# Antibody variants against ribosomal protein bL12

The target is large ribosomal subunit protein bL12 from Blochmanniella pennsylvanica.

Target sequence (residues named without a prefix): MSLTKEQILDAISNMSVMDIVRLTSMMEEKFGVSTASLTTVEPDTSEAIVEEQTEFNVFLTAIGNNKIPVIKTVRSITGLGLKEAKELVESAPVILKESINKDDAETLKKTLETVGASVEIK

Starting Fv (heavy chain H:, light chain L:, each numbered sequentially): VH: QVQLVQSGAEVKKPGASVKVSCKASGYTFTFSHINWVRQAPRQGLEWMGMIDPSKDTTRYAQKFKDRVTMTRDTSTSTVYMELSSLRSEDTAVYYCARMLGSTILGLVDYWGQGTLVTVSS VL: DIVMTQTPLSLSVTPGQPASISCRSSESLEANDGRKLLYWYLHKPGQPPQLLIYLASKRFSGVPDRFSGSGSGTDFTLKISRVEAEDVGVYYCMQTRHFPYTFGGGTKVEIK

Modelled complex:
């Protein structure tokens, strides 16, 4: 057995809330005990179980009727030159940004929808 | 106009730390990653790691993992690279470089002007 | 780590003549979606590196059309159709297919 307590902690800290719930169930089955006493010093799992997503991807799904305003907006946000921004926008459906927080994702979506683009947050 | 402006040159003794800043402008700061790349005298370019300012998450090359820390301040649109336990071989020009679209383009397009860090006794 | 091997190590070129630089990687640089994650930079003394070509063949904004890139898999080429005095410097290829990102060793281009 070569796993240290620190390695186990690192692995658990990188797991999703659903994976932690599954792990807890497996531990209860394997050891024949309730893990309630083991979780007295754990983070508040009720908030983690609320299933609120914390990382979002923003997709430009359609350009809409006015390509030029969309390209201009993408240039402002990205700092891309006209050529690169046009190619990105014309590649729709395309991912614009991965793994950002909810507020940044909503702001980006609103900004692009204001100029007529279709945007999804996933 | 995308611009990355770095802090000035530094002279350090072995064992010290250095913290280099990189201020971004001309785009939405949290929309891109910032990479750090260095070049030692008469050497090629060496990637050190990157930071995602939106999530404040980092990825370091294994060589630097124990000595490098990258942070950001979204209110000033600035990233920082701190390298500790400096050695003479850490003498190099350190660049920050913008990586746009993180995964779809992987475009490392705009670079800071570079920061010379000299490590000598 | 992906090893990037550039050839030649240096070129001495008569102005107006073509130049060709090769970059070979130890692993394929093709992403699952078909993108070729290979980039070319020019590094002039006293300046930061400047992007020339991205995704193996796409010319970055402001880069003259005398620069072109090609290749696939592990074998990539940068061509300069007519070398000019402003093209002097060290050319690097870079890959972003796998961490850590790695550069070729550089190709110094100078004018005869």
């Amino acid at each position: 057995m070569s796993l240290t307590k620190e390695q186990i902690l690192d692995a658990i800290s990188n797991m999703s809330v659903m994976d932690i719930v599954r792990l807890t169930s497996m531990m209860e089955e394997k050891f024949g005990v309730s893990t309630a006493s083991l979780t007295t010093v754990e983070p508040d799992t009720s908030e983690a179980i609320v299933e609120e997503q914390t990382e979002f991807n923003v997709f430009l799904t359609a350009i809409g009727n006015n390509k030029i305003p969309v390209i201009k907006t993408v240039r402002s946000i990205t700092g891309l030159g006209l050529k690169e921004a046009k190619e990105l926008v014309e590649s729709a459906p395309v991912i614009l940004k991965e793994s950002i927080n909810k507020d940044d994702a909503e702001t980006l979506k609103k900004t692009l929808e204001t100029v007529g683009a279709s945007v999804e947050i996933k | 106009q995308v611009q990355l402006v770095q802090s000035g040159a530094e002279v350090k003794k072995p064992g010290a730390s250095v913290k280099v800043s990189c201020k971004a402008s001309g785009y939405t700061f949290t929309f891109s990653h910032i990479n750090w790349v260095r070049q030692a005298p008469r050497q090629g370019l060496e990637w050190m790691g990157m930071i995602d300012p939106s999530k404040d998450t980092t990825r370091y090359a294994q060589k630097f993992k124990d000595r490098v820390t990258m942070t950001r301040d979204t209110s000033t649109s600035t990233v920082y690279m701190e390298l500790s336990s400096l050695r003479s071989e850490d003498t190099a020009v350190y660049y920050c470089a913008r990586m746009l679209g993180s995964t779809i383009l992987g475009l490392v397009d705009y670079w800071g002007q570079g920061t010379l860090v000299t490590v000598s006794s | 780590d992906i090893v990037m091997t550039q050839t030649p190590l240096s070129l001495s070129v008569t102005p107006g003549q073509p130049a060709s630089i090769s970059c070979r990687s130890s692993e394929s640089l093709e992403a699952n979606d078909g993108r070729k994650l290979l980039y070319w930079y020019l590094h002039k003394p006293g300046q930061p590196p400047q992007l020339l070509i991205y995704l193996a063949s796409k010319r970055f904004s402001g880069v003259p059309d005398r620069f072109s890139g090609s290749g696939s898999g592990t074998d990539f080429t940068l061509k300069i159709s007519r070398v000019e005095a402003e093209d002097v410097g060290v050319y690097y290829c870079m890959q972003t297919r796998h961490f850590p990102y790695t550069f070729g060793g550089g190709t110094k281009v100078e004018i005869k």

All structures and binding effects here are model predictions, and experiments could show otherwise.

## Trial 1: H:K55R

Per the model, H:K55R probably leaves recognition of the target intact. In CDR-H2, either side chain forms a salt bridge with Glu55 and lies against Ser99 and Ile100. Arginine adds a hydrogen bond to the Thr54 backbone, apparently to little effect. The starting design stays.

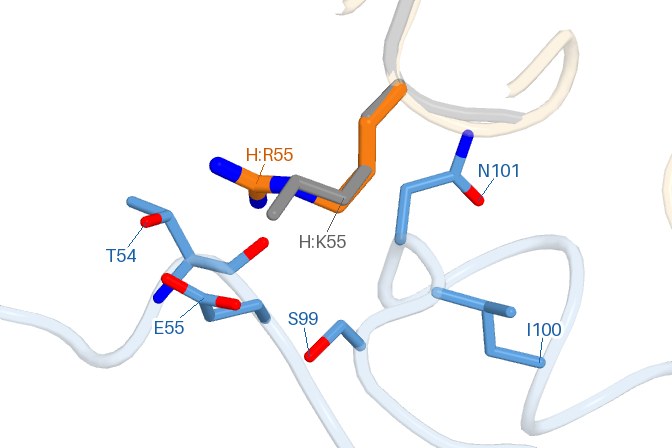
H:K55R near Thr54, Glu55, Ser99 and Ile100, with the old side chain gray, the new one orange and target residues blue. The close-ups each come from a single predicted structure, whose polar contacts are dashed; only those that persist from model to model count as bonds in the text.

## Trial 2: H:F31T/H:K55N

Binding is computed for H:F31T/H:K55N, and the pair hurts it. H:Phe31 in CDR-H1 normally nestles among Ile77, Thr78, Leu96, Lys97 and Leu108. Threonine offers less nonpolar surface, and asparagine cannot keep the Glu55 salt bridge. Either could be responsible, but the variant cannot be placed reliably on the target. Both edits are dropped.

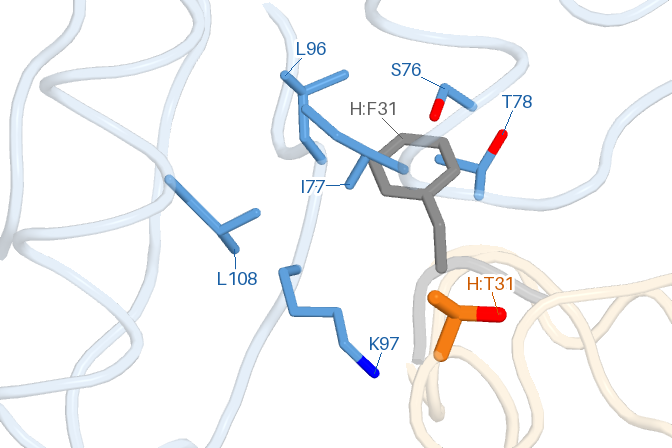
H:F31T with Ile77, Thr78, Leu96, Lys97 and Leu108.

## Trial 3: H:F31Q/H:I104D

The H:F31Q/H:I104D variant's predicted affinity sinks far below that of the best design so far. The edits remove the H:Phe31 ring and put a charge where H:Ile104, in CDR-H3, rests on Ile95. Polar groups plausibly suit these greasy surfaces poorly, though the new binding geometry is uncertain and the effects cannot be separated. Neither is kept.

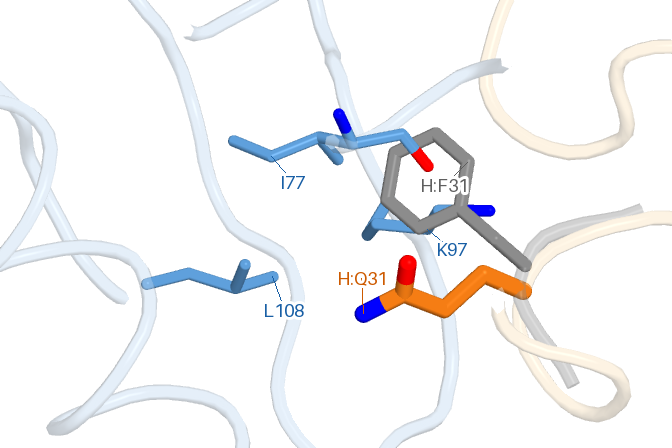
H:F31Q with Ile77, Lys97 and Leu108.

## Trial 4: H:Y27M

With H:Y27M, the modelled complex seems about as tightly bound. The CDR-H1 tyrosine leans on Thr78, whereas methionine only grazes Ser76 through Gly79. Elsewhere, H:Ser102 gains a hydrogen bond to Lys97 while H:Ser54 loses its bond to Asp104, so the changes may cancel. Tyrosine stays.

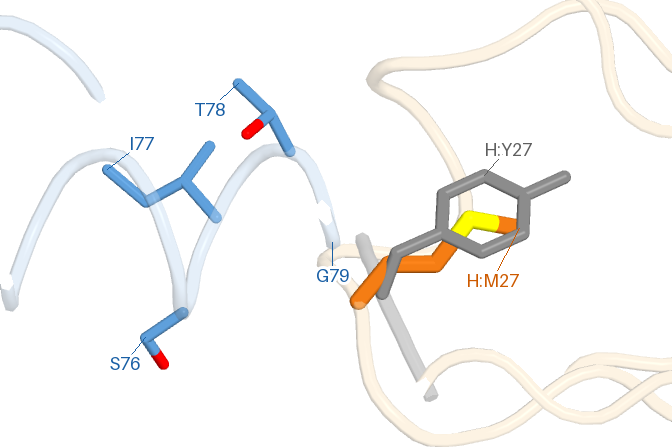
H:Y27M beside Ser76, Ile77, Thr78 and Gly79.

## Trial 5: L:D33N/L:G34R

In this binder, L:D33N/L:G34R reduces predicted binding. Neither CDR-L1 position touches the target steadily, before or after. H:Lys55 trades its Glu55 salt bridge for contacts with Thr54, but nothing at the edited sites explains the decline. The pair is discarded.

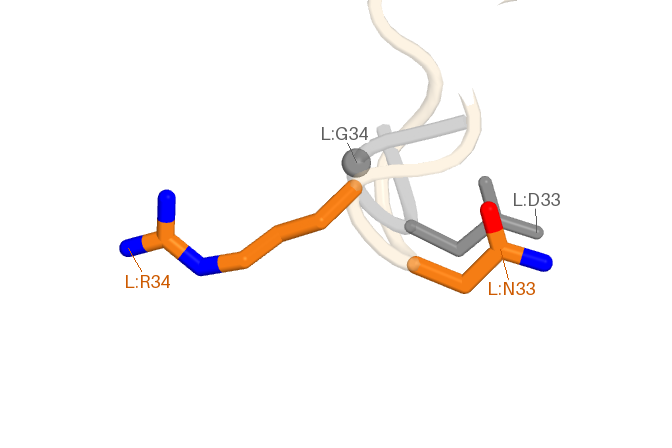
L:D33N/L:G34R, with no target residue close enough to draw.

## Trial 6: H:T28F

Under H:T28F, the interface is expected to become stronger. This CDR-H1 position keeps its contact and backbone-to-backbone hydrogen bond with Ile77, and the ring now reaches Asp104, Thr107 and Leu108. The likely benefit is burial of a helical surface that threonine is too short to cover. This becomes the best design so far.

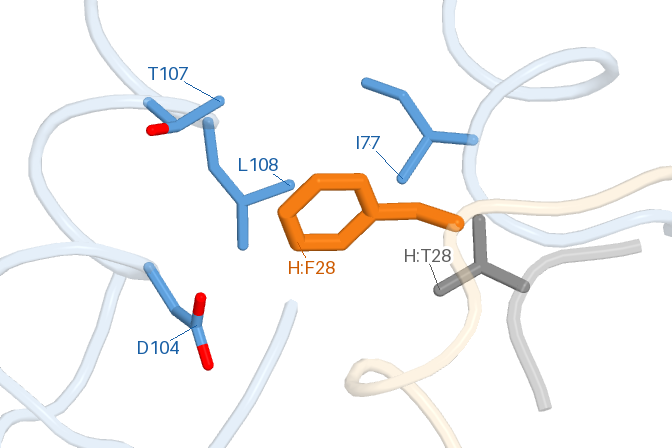
H:T28F with Ile77, Asp104, Thr107 and Leu108.

## Trial 7: H:F28Y/H:K55R

Per the model, H:F28Y/H:K55R probably impairs recognition of the target. Tyrosine holds on to Ile77 and Leu108 but loses Asp104 and Thr107, while arginine preserves the Glu55 salt bridge. Since H:K55R alone is neutral in the starting design, suspicion falls on the added hydroxyl, which may fit poorly against the helix. Neither edit is kept.

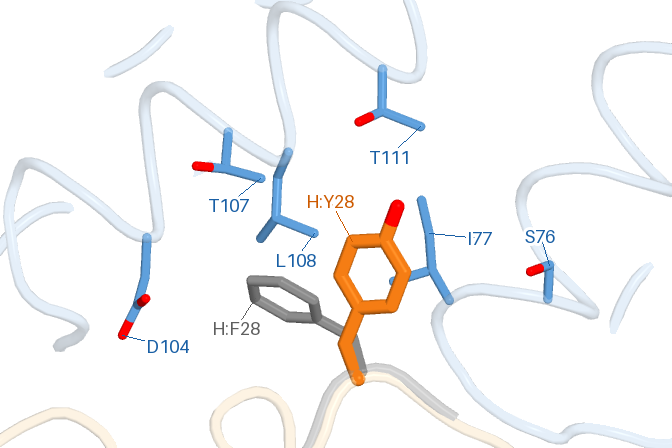
H:F28Y with Ile77, Asp104, Thr107, Leu108 and Thr111.

## Trial 8: H:T103V

When binding is modelled for H:T103V, the edit neither helps nor hurts. In CDR-H3, threonine only brushes Ile95 and Leu96, and valine only brushes Glu98. So loose a contact probably leaves little to gain or lose from a swap of similar size. Threonine remains.

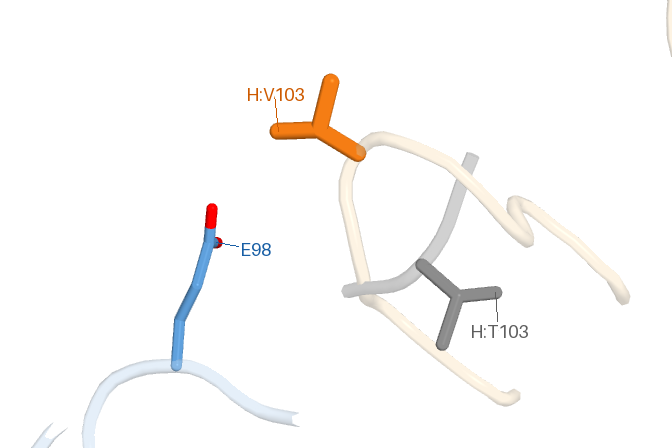
H:T103V near Glu98.

## Trial 9: L:D33N/L:H98F

The L:D33N/L:H98F variant's computed affinity falls below that of the best design so far. These CDR-L1 and CDR-L3 positions lack lasting target contacts in either form. Heavy-chain contacts shift, with H:Tyr27 leaving Thr78 and H:Ile104 meeting Ile95, but offer no clear explanation. Both edits are dropped.

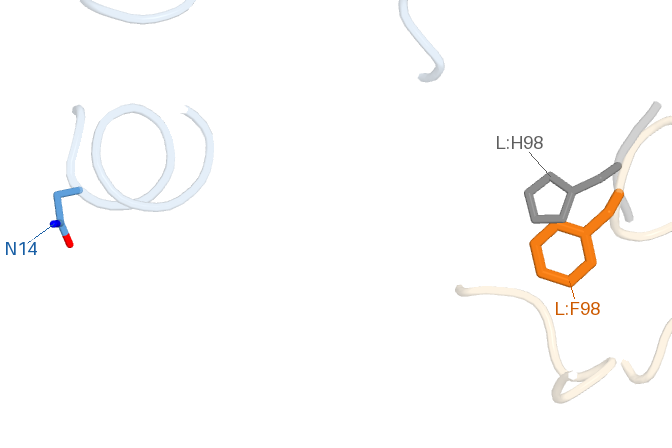
L:H98F near Asn14.

## Trial 10: H:L105V/L:S61E

With H:L105V/L:S61E, the predicted complex seems more loosely bound. Shortening H:Leu105 in CDR-H3 loses its contact with Leu80. In CDR-L2, L:Ser61 hydrogen-bonds to Glu84; glutamate instead bonds to the Gly81 and Leu82 backbone and brings a negative charge near Glu84. Lost packing, repulsion or both could account for the drop, and the pair is set aside.

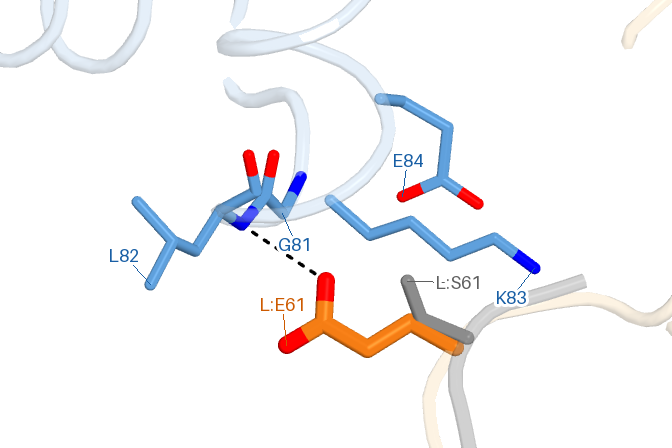
L:S61E with Gly81, Leu82, Lys83 and Glu84.

## Trial 11: H:S102T/H:L107R

In this binder, H:S102T/H:L107R greatly boosts predicted binding. Within CDR-H3, H:Leu107 hardly reaches Leu80, whereas arginine forms a salt bridge with Glu84. H:Ser102 lies against Lys97 and Glu98, while threonine merely skims Leu96.

The binder also shifts, and framework residue L:Tyr54 gains a hydrogen bond to Glu84. The new charge pair is an appealing explanation, but neither edit is tested alone. Both are carried forward.

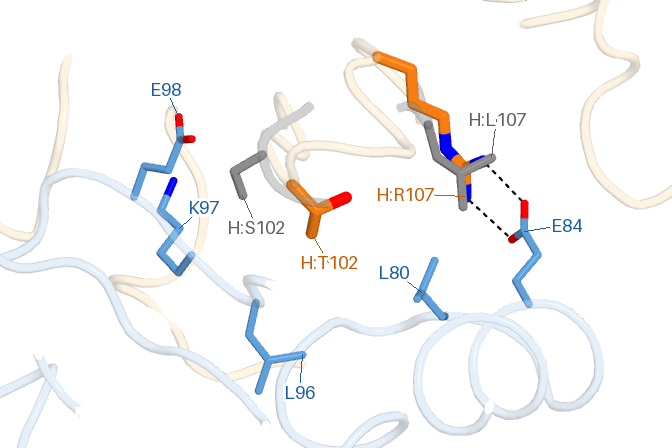
H:S102T/H:L107R with Leu80, Glu84, Leu96, Lys97 and Glu98.

## Trial 12: H:T30G/H:K55R

Under H:T30G/H:K55R, the interface is predicted to become slightly stronger. Glycine in CDR-H1 gives up threonine's hydrogen bond and packing with Asp104. Arginine retains the Glu55 salt bridge and exchanges Ser99 contacts for Ile100. These changes do not readily explain the small gain. Both edits join the best design so far.

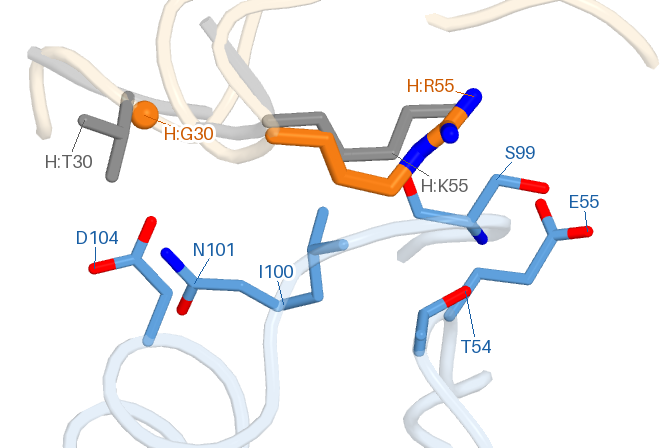
H:T30G/H:K55R with Glu55, Ser99, Ile100 and Asp104.

## Trial 13: H:G30K/H:R107L

Per the model, H:G30K/H:R107L probably impairs recognition severely. Lysine gains a salt bridge with Asp104, while leucine loses the one with Glu84 and makes only glancing contact with Leu80. Together with trial 11, this suggests that the Glu84 pairing is especially valuable, although the lysine may carry its own cost. Neither edit is kept.

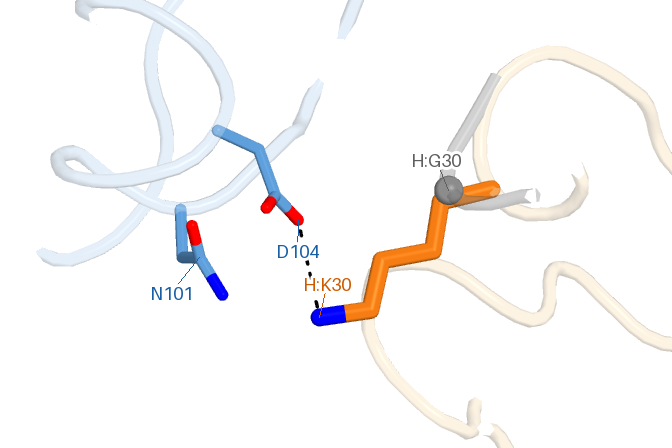
H:G30K near Asn101 and Asp104.

## Trial 14: H:T103R

Binding is computed for H:T103R, which makes no clear difference. Threonine's hydrogen bond to Glu98 becomes a salt bridge. The attraction may be offset by the cost of stripping water from the charges and ordering a long side chain. Threonine stays.

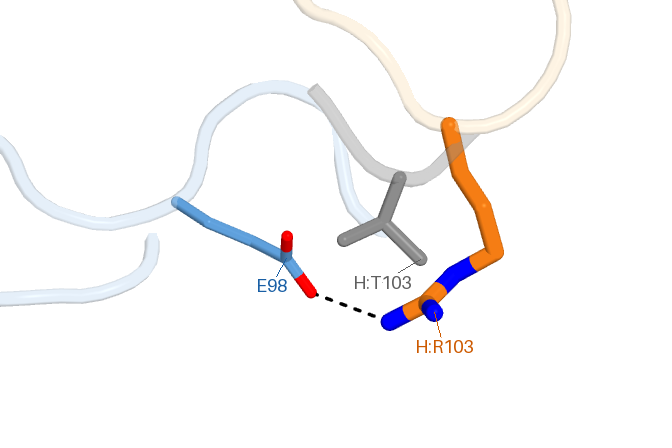
H:T103R beside Glu98.

## Trial 15: H:Y27L

The H:Y27L variant's predicted affinity sinks far below that of the best design so far. H:Tyr27 has only faint contact with Ser76 through Gly79, and the leucine variant has no dependable placement, so contacts do not explain this. Tyrosine might support the shape of CDR-H1 in a way that flexible methionine, tolerated in the starting design, can mimic and branched leucine cannot. Tyrosine is retained.

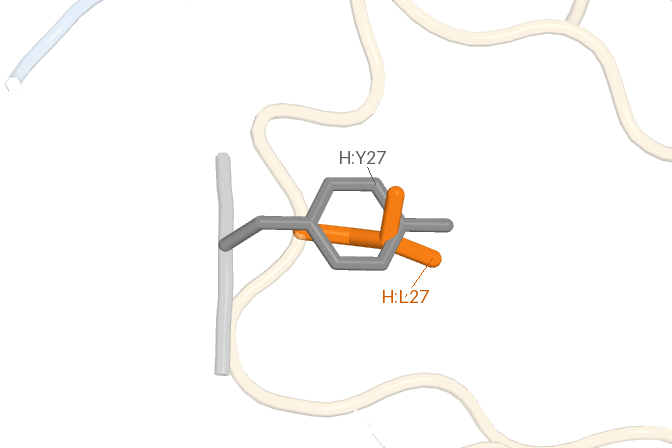
H:Y27L, with no target residue close enough to draw.

## Trial 16: H:T103R/L:K58R

With H:T103R/L:K58R, the modelled complex seems about as tightly bound. Threonine's hydrogen bond to Glu98 disappears, and this time H:Arg103 finds no stable partner, suggesting that the bond is dispensable. The CDR-L2 position has no steady contact as lysine or arginine. Neither edit is adopted.

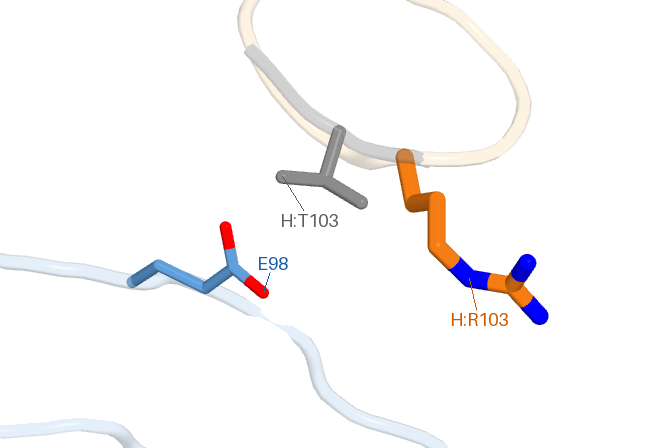
H:T103R near Glu98.

## Trial 17: H:T103R/L:K36N

In this binder, H:T103R/L:K36N leaves predicted binding essentially unchanged. Arginine replaces the Glu98 hydrogen bond with a light touch on Ile95 and Glu98, and the CDR-L1 position makes no lasting contact either way. A salt bridge appears between H:Arg59 and Glu29 without evident benefit. The pair is left out.

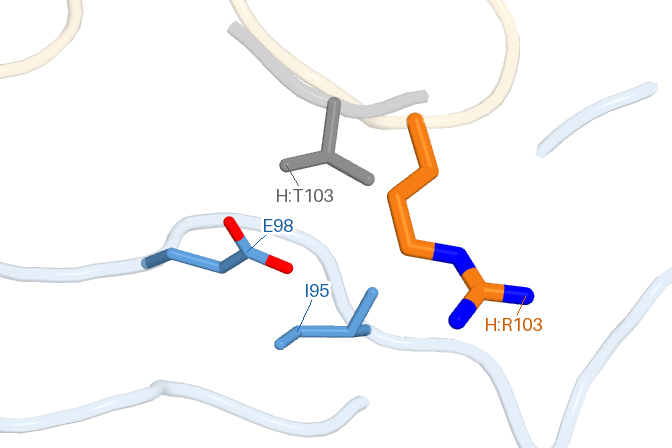
H:T103R with Ile95 and Glu98.

## The overall best: H:T28F/H:T30G/H:K55R/H:S102T/H:L107R

The design from trial 12 ranks highest, with a confidently modelled interface and far better predicted binding than the start.

Final sequence: VH: QVQLVQSGAEVKKPGASVKVSCKASGYFFGFSHINWVRQAPRQGLEWMGMIDPSRDTTRYAQKFKDRVTMTRDTSTSTVYMELSSLRSEDTAVYYCARMLGTTILGRVDYWGQGTLVTVSS VL: DIVMTQTPLSLSVTPGQPASISCRSSESLEANDGRKLLYWYLHKPGQPPQLLIYLASKRFSGVPDRFSGSGSGTDFTLKISRVEAEDVGVYYCMQTRHFPYTFGGGTKVEIK

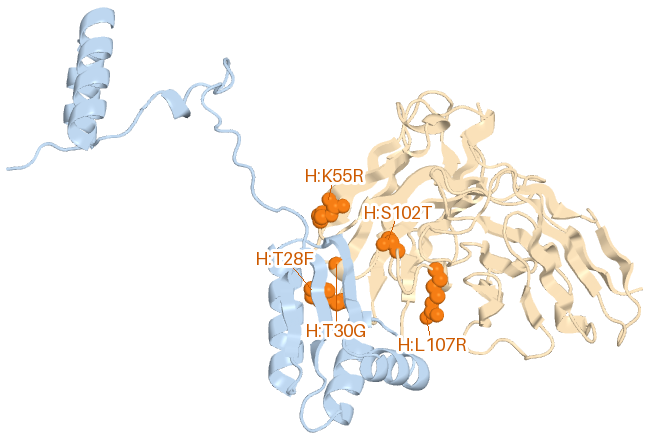
The whole final complex, with the target pale blue, the binder pale orange and side chains that differ from the start as orange spheres.

## What this target wants

The predictions favor phenylalanines in CDR-H1 over the patch around Ile77 and Leu108. H:Phe28 is supported by a single edit, H:Phe31 by its contacts and by paired edits. They also favor positive charge facing the target's glutamates: H:Arg107 at Glu84, and lysine or arginine at H:55 for Glu55.

Around these, H:Leu100 and H:Leu105 cover Leu80, while hydrogen bonds link H:Ser54 to Asn101 and Asp104, H:Arg98 to the Thr78 backbone, and L:Tyr54 to Glu84. H:103 tolerates threonine, valine or arginine, so an extra salt bridge is no guarantee of a predicted gain.

The model disfavors leucine at H:27. On the less certain evidence of paired edits, it also argues against tyrosine at H:28, polar replacements for H:Phe31 or H:Ile104, shortening H:Leu105, placing an acid near Glu84, and giving up H:Arg107. Both pairs containing L:D33N fare worse too, so even positions without steady target contact deserve care.